The starting design is a 78-residue helical minibinder that rests its second and fourth helices against the target, a GTP-dependent dephospho-CoA kinase from the TACK group of archaea.

Target sequence: MKIEYMLTPRLRTFLKEPFGILITGTPKETMAALKALIETQKPARLVSVGDVVSQNMHEYGLHPQLTVIDHISLRDQAIPKLAAVETTVYVDNPQGTITQEAVEAIKNALESNAHIHIEVNGEEDLLTLIAVLYAPENSLVVYGQPHLGVVVVKASLERKAQVKQFLNEMKASKS

Starting design: QEEIEELLKKASSPEALFALFIIVLLDYDDYEVVEEMLIIILEKFPKESKGDKEEDKKLMERFQKMLDNFKKRKKIKQ

Folding the sequences together gives this model.
């Protein structure tokens, strides 16, 4: 296991705030808003990060091409009713880190046309940054904000540049 | 901006206005342009309401929280 990036105290504090547009509401309200957004924007890729938001999207008929989750919720709900899960990839990603294998798994998944689940042993929340970096321009990355709603990040050139700055800081802190 | 005005003309429900609000926040980086567009959308919202005051209040709180988060994110960039 090779750790490529380590979260710094400064970035931990900064990333407590939503990295994108916070859509508040109940799951019903947030999924209705997200559905309307997807129909209008027609994103090149749709990515979900986190167990709860991923489950809610599937229950409301929203099918991300890439879903990044830990082992807790989906193991109990891995029986597909026609679930579009074609491939499951397993990675280690310790808390506060981004591992090389997690980066490669996300990169490969975003190049695929299959519906892919990446199951993370550890913590998946920082992998939102990697999804934004490698997703095609005009893609949407969605993650949950507990008790408030969901956050939507558009994988724009500006967001990608911002993520590169964060990752450079995390790389330099290695030494 | 012309595309947003066309979508605004077609918006006939609170949900459609909410989606348009999100699109403006996602697509535009000019703070003054974004604020102007959001004001226009929020002015139309009462006209499309179904008269359910509790649902309208909840939706307006959601609009306000999203706007506050957008302003905070822009302030951090400065």
């Amino acid at each position: 296991m090779k750790i490529e990036y380590m979260l710094t105290p400064r970035l931990r504090t900064f990333l407590k705030e939503p990295f994108g547009i916070l859509i508040t509401g109940t799951p019903k309200e947030t999924m209705a808003a997200l559905k309307a957004l997807i129909e209008t924007q027609k994103p090149a890729r749709l990515v979900s990060v986190g167990d709860v938001v991923s489950q809610n999207m599937h229950e409301y008929g929203l099918h991300p091409q890439l879903t990044v989750i830990d082992h807790i919720s989906l193991r109990d709900q891995a029986i597909p009713k026609l679930a579009a899960v074609e491939t499951t990839v397993y990675v280690d990603n310790p808390q506060g880190t981004i591992t090389q294998e997690a980066v490669e798994a996300i990169k490969n998944a975003l190049e695929s046309n299959a519906h892919i689940h990446i199951e993370v042993n550890g913590e998946e929340d920082l992998l939102t940054l990697i999804a934004v970096l490698y997703a095609p321009e005009n893609s949407l990355v969605v993650y949950g904000q507990p008790h408030l709603g969901v956050v939507v990040v558009k994988a724009s050139l500006e967001r990608k540049a911002q993520v590169k700055q964060f990752l450079n800081e995390m790389k330099a802190s290695k030494s | 901006q012309e595309e947003i005005e066309e979508l605004l003309k077609k918006a006939s429900s609170p949900e459609a206005l909410f989606a348009l609000f999100i699109i403006v926040l996602l697509d535009y980086d000019d703070y003054e342009v974004v604020e102007e567009m959001l004001i226009i959308i929020l002015e139309k919202f009462p006209k499309e309401s179904k008269g359910d005051k509790e649902e309208d209040k909840k939706l307006m709180e959601r609009f306000q929280k999203m706007l506050d988060n957008f302003k905070k994110r822009k302030k951090i960039k400065q």

Binder helix 2 lays nonpolar side chains across target strand residues I21, I23 and V152 and helix residues A33, L37 and T40. Binder helix 4 runs past target T24, P18 and E17. All structures and binding effects described here are computed predictions, not measurements. Each candidate edits the binder and is compared with the template, the best design so far.

## Candidate 1

Problem: K72, in helix 4, forms a salt bridge with target E17. In which direction does K72->R move predicted binding?

Solution: Neither way, so the template stays. R72 makes the same salt bridge, suggesting that either positive side chain serves.

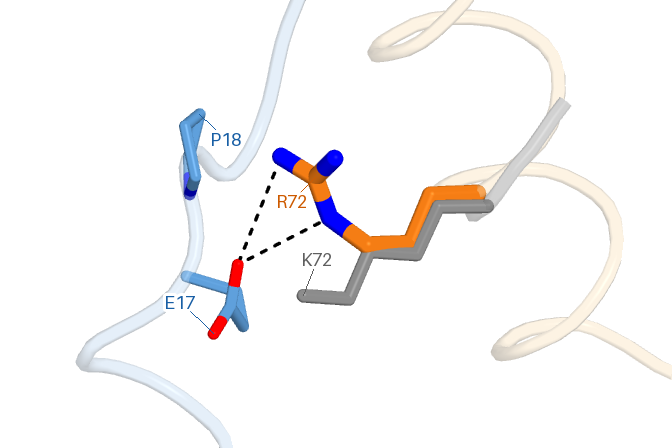
K72->R near target E17 and P18, with the old side chain gray, the new one orange and target residues blue. Each close-up shows one of several predicted models, with close polar atoms joined by dashes; the text goes by what most predictions agree on, which may be fewer bonds.

## Candidate 2

Problem: L26, in helix 2, packs against target I21, L37, V152 and K154, while I76, in helix 4, touches target F14. Does the candidate with L26->G and I76->L lose predicted affinity?

Solution: Yes, and it cannot be placed reliably on the target. Glycine removes a well-connected side chain and tends to destabilize helices, making it the likelier cause, though the edits are not separated.

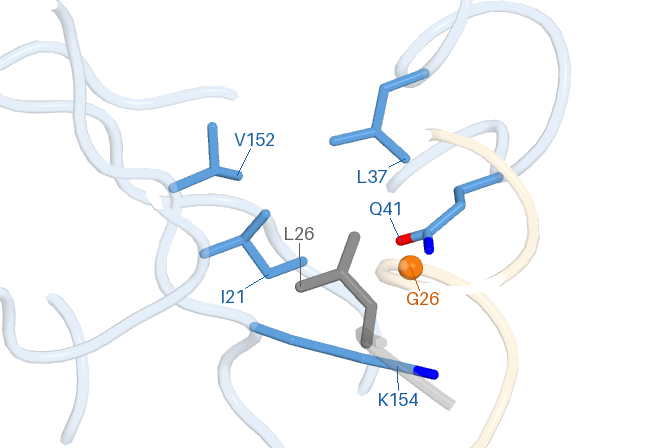
L26->G beside target I21, L37, Q41, V152 and K154.

## Candidate 3

Problem: Neither K58 nor L67, both in helix 4, contacts the target steadily. Do K58->R and L67->W help or harm predicted binding?

Solution: They help, and both enter the template. R58 lies against target E29 and forms a salt bridge with it, while W67 makes no lasting contact. Arginine's reach plausibly explains the gain, but tryptophan could contribute indirectly.

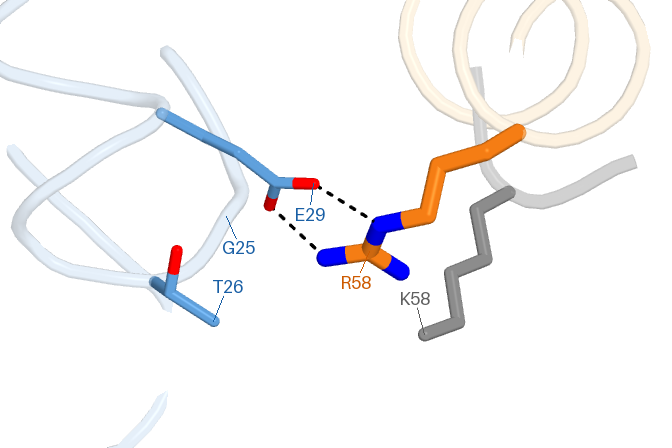
K58->R with target G25, T26 and E29.

## Candidate 4

Problem: L26 sits among target I21, L37, V152 and K154. Which way does predicted binding go with L26->R?

Solution: Sharply downward, with no dependable pose. A positive charge is probably unwelcome among nonpolar side chains and next to target K154.

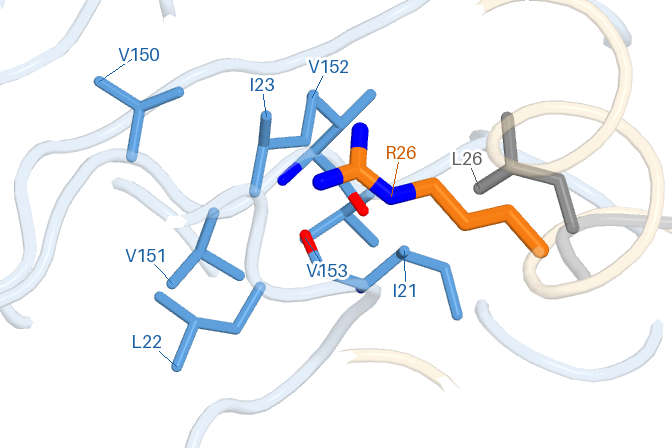
L26->R laid onto the earlier design's pose, with target I21 to I23 and V150 to V153.

## Candidate 5

Problem: M66, in helix 4, packs against target L22 and I23. Is M66->V predicted to cost affinity?

Solution: No, affinity is about preserved, and the template keeps methionine. The shorter V66 only grazes target I21 through T24, while binder I22 picks up target I21. Close packing at position 66 seems dispensable, or is compensated.

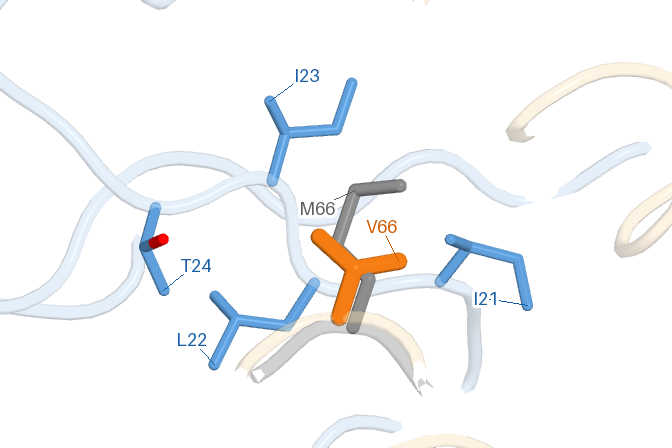
V66, from M66->V, alongside target I21, L22, I23 and T24.

## Candidate 6

Problem: K65, in helix 4, rests against target T24. Does K65->D help or harm modelled binding?

Solution: It helps, and D65 joins the template. Aspartate hydrogen-bonds to target T24, so a short acceptor seems to suit this threonine better than a long lysine does.

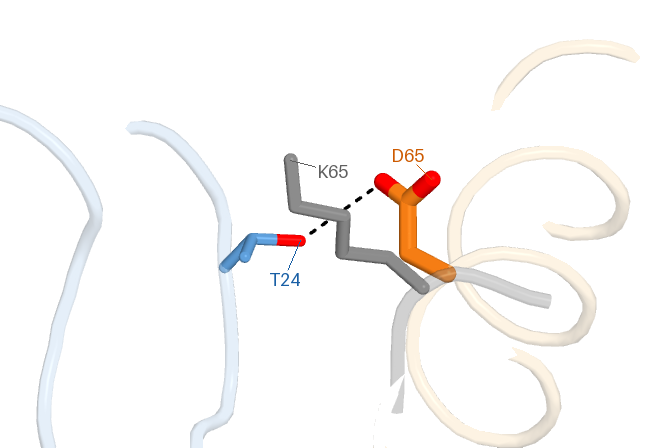
K65->D next to target T24.

## Candidate 7

Problem: D65 hydrogen-bonds to target T24, and R73, also in helix 4, lies near the like-charged target R159. What direction does predicted binding take with D65->R and R73->T?

Solution: Downward. R65 touches target T24 without the hydrogen bond, and T73 just brushes target P18 and R159. Losing the bond may outweigh any relief from repulsion.

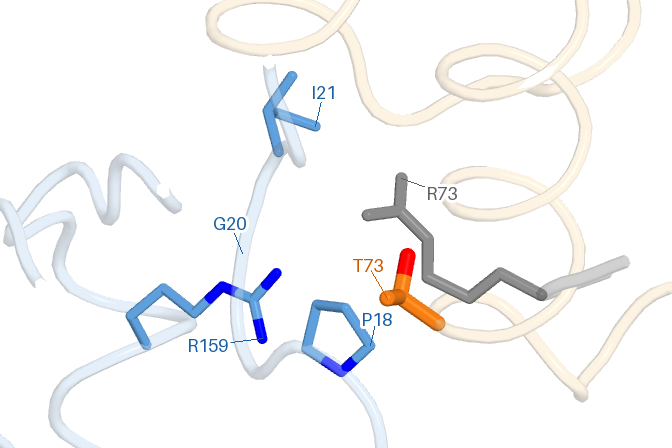
R73->T near target P18, G20, I21 and R159.

## Candidate 8

Problem: D27, in helix 2, and R58 form salt bridges with target K154 and E29, respectively. N69 and K72 lightly touch target L22 and E17. Do D27->S, R58->H, N69->W and K72->Y lower expected affinity?

Solution: Yes, greatly, and no reliable binding mode emerges. Removing both salt bridge partners while adding two bulky rings offers several explanations, none isolated.

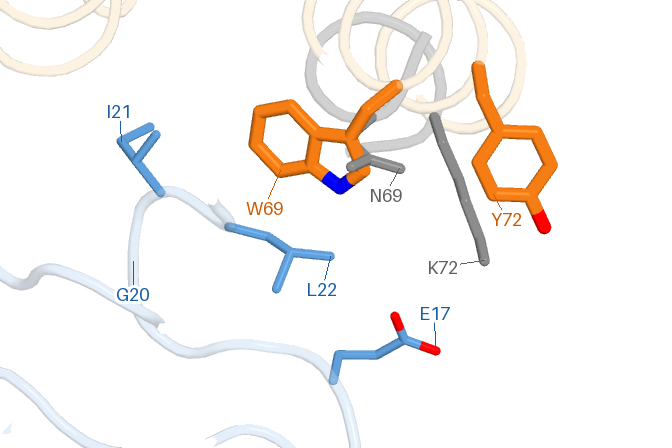
N69->W and K72->Y with target E17, G20, I21 and L22.

## Candidate 9

Problem: R58 pairs with target E29, and D65 bonds to target T24. Are R58->E and D65->L predicted to help or harm binding?

Solution: They harm it severely. E58 has no steady contact, and L65 touches target T24 but cannot hydrogen-bond through its side chain. Binder R62 also loses its bond to the target E29 backbone. Charge repulsion and lost polar contacts probably outweigh the new packing farther along helix 4.

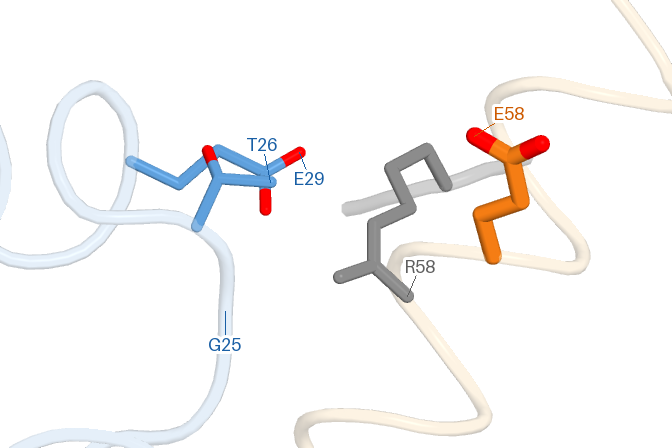
R58->E beside target G25, T26 and E29.

## Candidate 10

Problem: Binder I23, in helix 2, packs against target L37, T40 and Q41. D27 and R58 hold their salt bridges, and R73 lies near target R159. Where do I23->M, D27->Y, R58->Y and R73->M send predicted binding?

Solution: Far downward. M23 misses target T40, Y27 packs against target Q41 and K154, Y58 hydrogen-bonds to target E29, and M73 reaches target G20 and I21. These contacts apparently cannot replace both salt bridges and the D65 hydrogen bond, which also disappears.

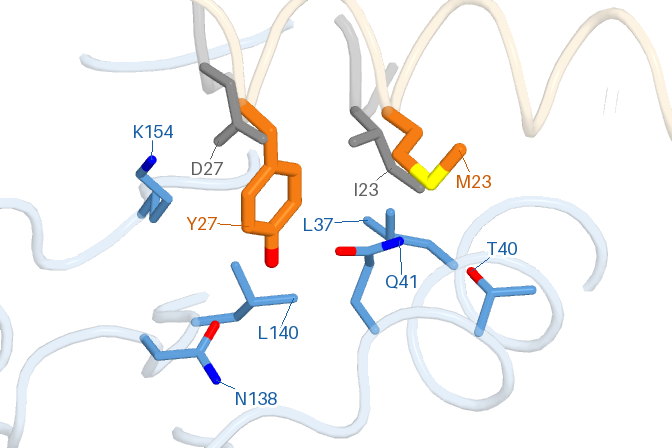
I23->M and D27->Y among target L37, T40, Q41, N138, L140 and K154.

## Candidate 11

Problem: L25, in helix 2, touches target I21, and L26 fills its nonpolar patch. R62, in helix 4, bonds to the backbone of target T24 and E29, while K72 grazes target E17. Does predicted affinity fall with L25->M, L26->I, R62->N and K72->H?

Solution: Yes, steeply. M25 and H72 keep similar contacts and N62 bonds to target E29, but I26 misses target V152 and D65 loses its hydrogen bond. Isoleucine's different branching may fit poorly, though the four edits cannot be untangled.

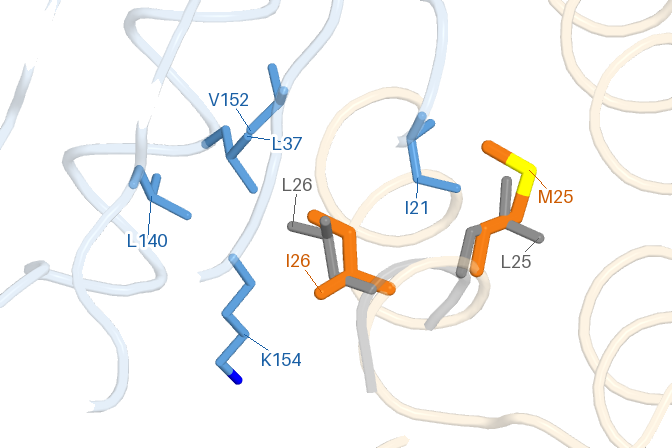
L26->I and L25->M with target I21, L37, L140, V152 and K154.

## Candidate 12

Problem: A19, in helix 2, packs against target A36. R62 bonds to the target backbone, K72 skims target E17, and R73 sits near target R159. Do A19->S, R62->S, K72->R and R73->P help or harm computed binding?

Solution: They do great harm, leaving the pose uncertain. Proline may disrupt helix 4, and the serines may weaken packing. K72->R, neutral earlier, is the least likely cause.

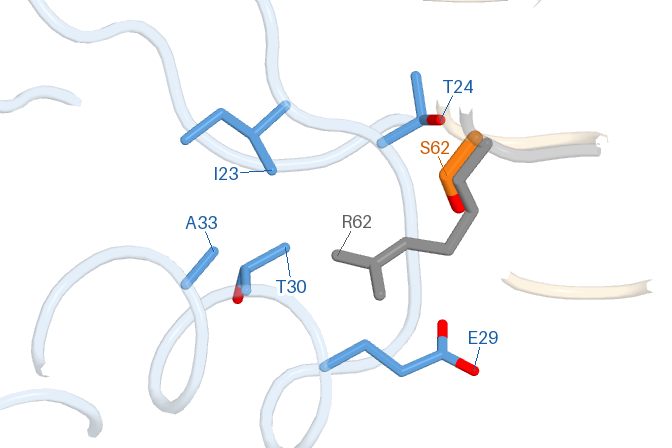
R62->S near target I23, T24, E29, T30 and A33.

## Candidate 13

Problem: Binder I23 lies against target L37, T40 and Q41. In which direction does I23->E shift predicted binding?

Solution: Strongly downward. E23 hydrogen-bonds to target T40 but gives up isoleucine's packing, and binder L7 loses touch with that threonine. One hydrogen bond probably cannot pay for putting a charge on this largely nonpolar surface.

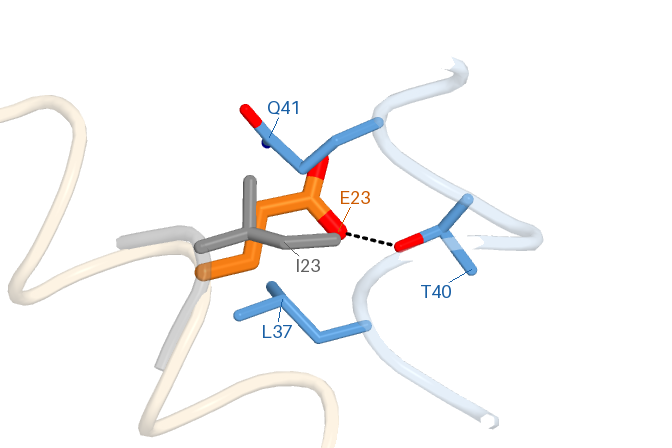
I23->E against target L37, T40 and Q41.

## Candidate 14

Problem: L26 contacts target I21, L37, V152 and K154. Does L26->A lose affinity in the model?

Solution: Yes, a great deal. A26 makes only glancing contacts, and binder I23 loses target L37 and Q41. Since alanine favors helices, missing bulk is the likely problem, and new target contacts from binder N69 do not make up for it.

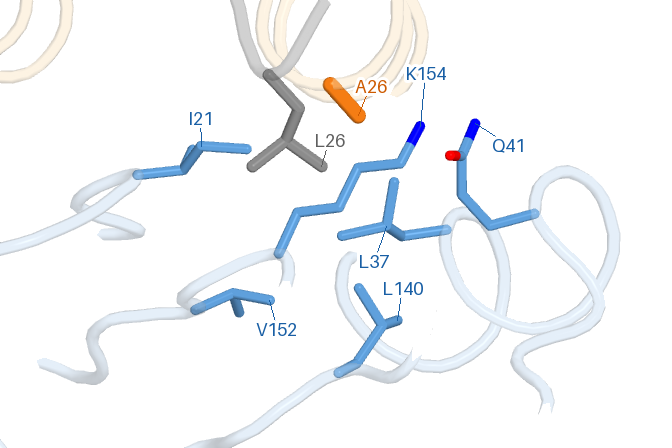
L26->A amid target I21, L37, Q41, L140, V152 and K154.

## Candidate 15

Problem: In helix 2, F18 packs against target A33 and L25 against target I21. Do F18->V and L25->E help or harm predicted binding?

Solution: They harm it badly, and the binder has no trustworthy placement. Shrinking one nonpolar contact and charging another could each be responsible.

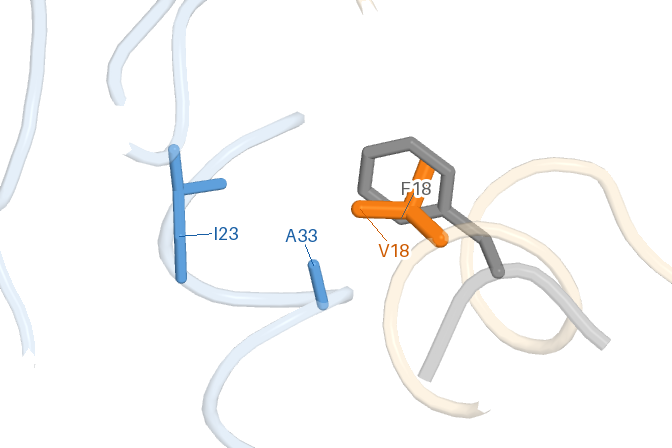
F18->V beside target I23 and A33.

## Candidate 16

Problem: R62 hydrogen-bonds to the backbone of target T24 and E29 and packs against the latter. Which way does R62->M move expected binding?

Solution: Upward, and M62 enters the template. Methionine keeps the packing against target E29 without the hydrogen bonds. The contacts do not explain the gain, though an uncharged chain may be easier to bury beside binder R58.

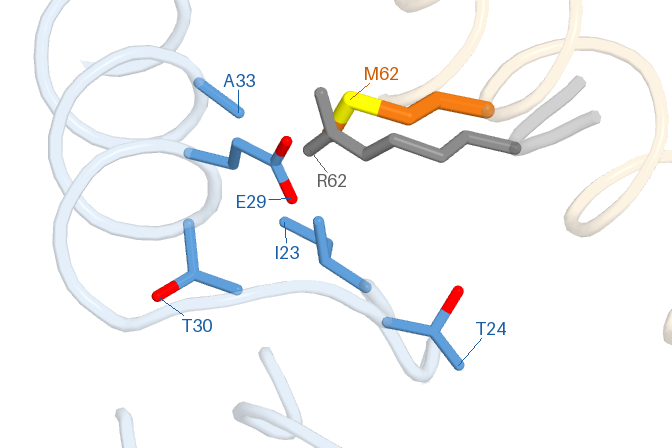
R62->M with target I23, T24, E29, T30 and A33.

## Candidate 17

Problem: L26 now packs against target I21, V152 and K154. Is affinity predicted to drop with L26->F?

Solution: Yes, heavily. F26 also reaches target L37, Q41 and L140, but the pose shifts, and binder L7, A19 and I22 lose target T40, A36 and L37, respectively. The ring seems too large, gaining local contacts by displacing the rest of the binder.

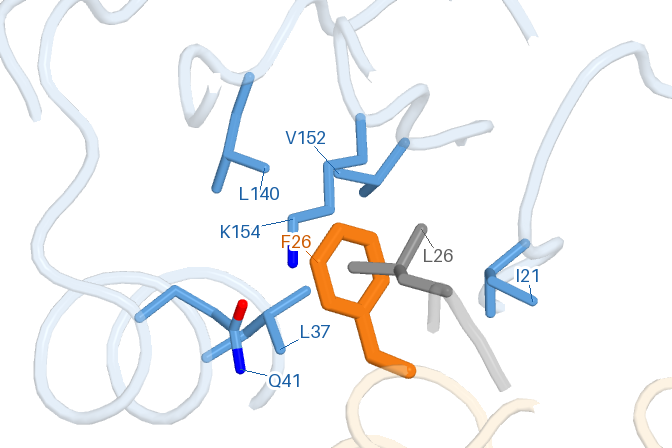
L26->F among target I21, L37, Q41, L140, V152 and K154.

## Candidate 18

Problem: E15, in helix 2, grazes target A36. Loop residue S12, M37 in helix 3 and K72 have no steady target contact. Do S12->K, E15->F, M37->F and K72->R help or harm predicted binding?

Solution: They help, and all four are kept. F15 packs against target A32 and A33, while the other three make no lasting contact. Covering those small nonpolar residues with a ring is a plausible reason, although no candidate tests it alone.

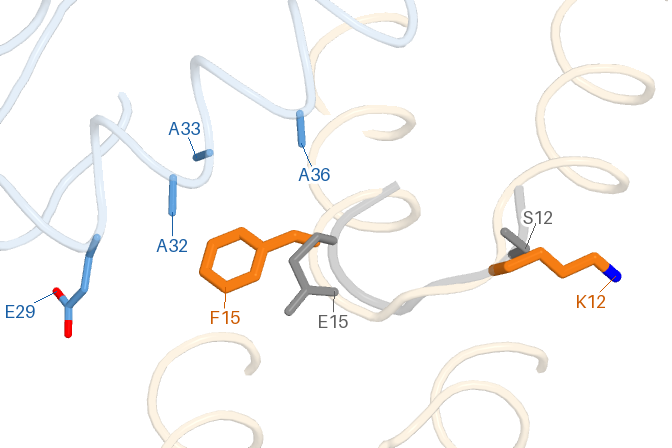
E15->F and S12->K near target E29, A32, A33 and A36.

## The best design

Candidate 18 is the best overall, with a confidently modelled interface and predicted binding far better than at the start. It carries S12->K, E15->F, M37->F, K58->R, R62->M, K65->D, L67->W and K72->R.

Final design: QEEIEELLKKAKSPFALFALFIIVLLDYDDYEVVEEFLIIILEKFPKESKGDKEEDKRLMEMFQDMWDNFKRRKKIKQ

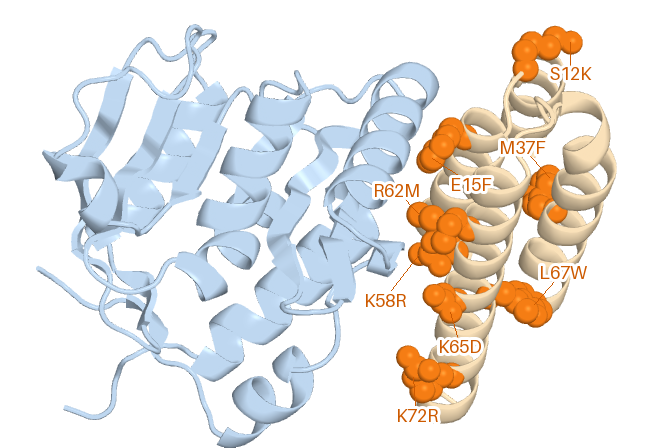
The final complex, with the target pale blue, the binder pale orange and side chains that differ from the start as orange spheres.

## What the target wants

The predictions favor a closely fitted nonpolar face on binder helix 2. Position 26 prefers leucine against target I21, V152 and K154, since smaller, larger and charged replacements all fare worse. Position 23 favors a nonpolar side chain such as isoleucine against target L37, T40 and Q41. Binder F15, F18, A19, I22 and L25 extend this face, though their individual contributions are untested.

Around it, the predictions favor aspartate at 65 to bond with target T24 and methionine at 62 to pack against target E29. They also support, less directly, arginine at 58 for target E29 and aspartate at 27 for target K154. Positions 66 and 72 tolerate the conservative changes tried.

The designs with weaker predicted binding warn against putting charge on the nonpolar face, resizing position 26, giving up the salt bridges and, more tentatively, placing glycine or proline within the helices. Extra contacts are not enough when they displace the ones that hold the binder in position.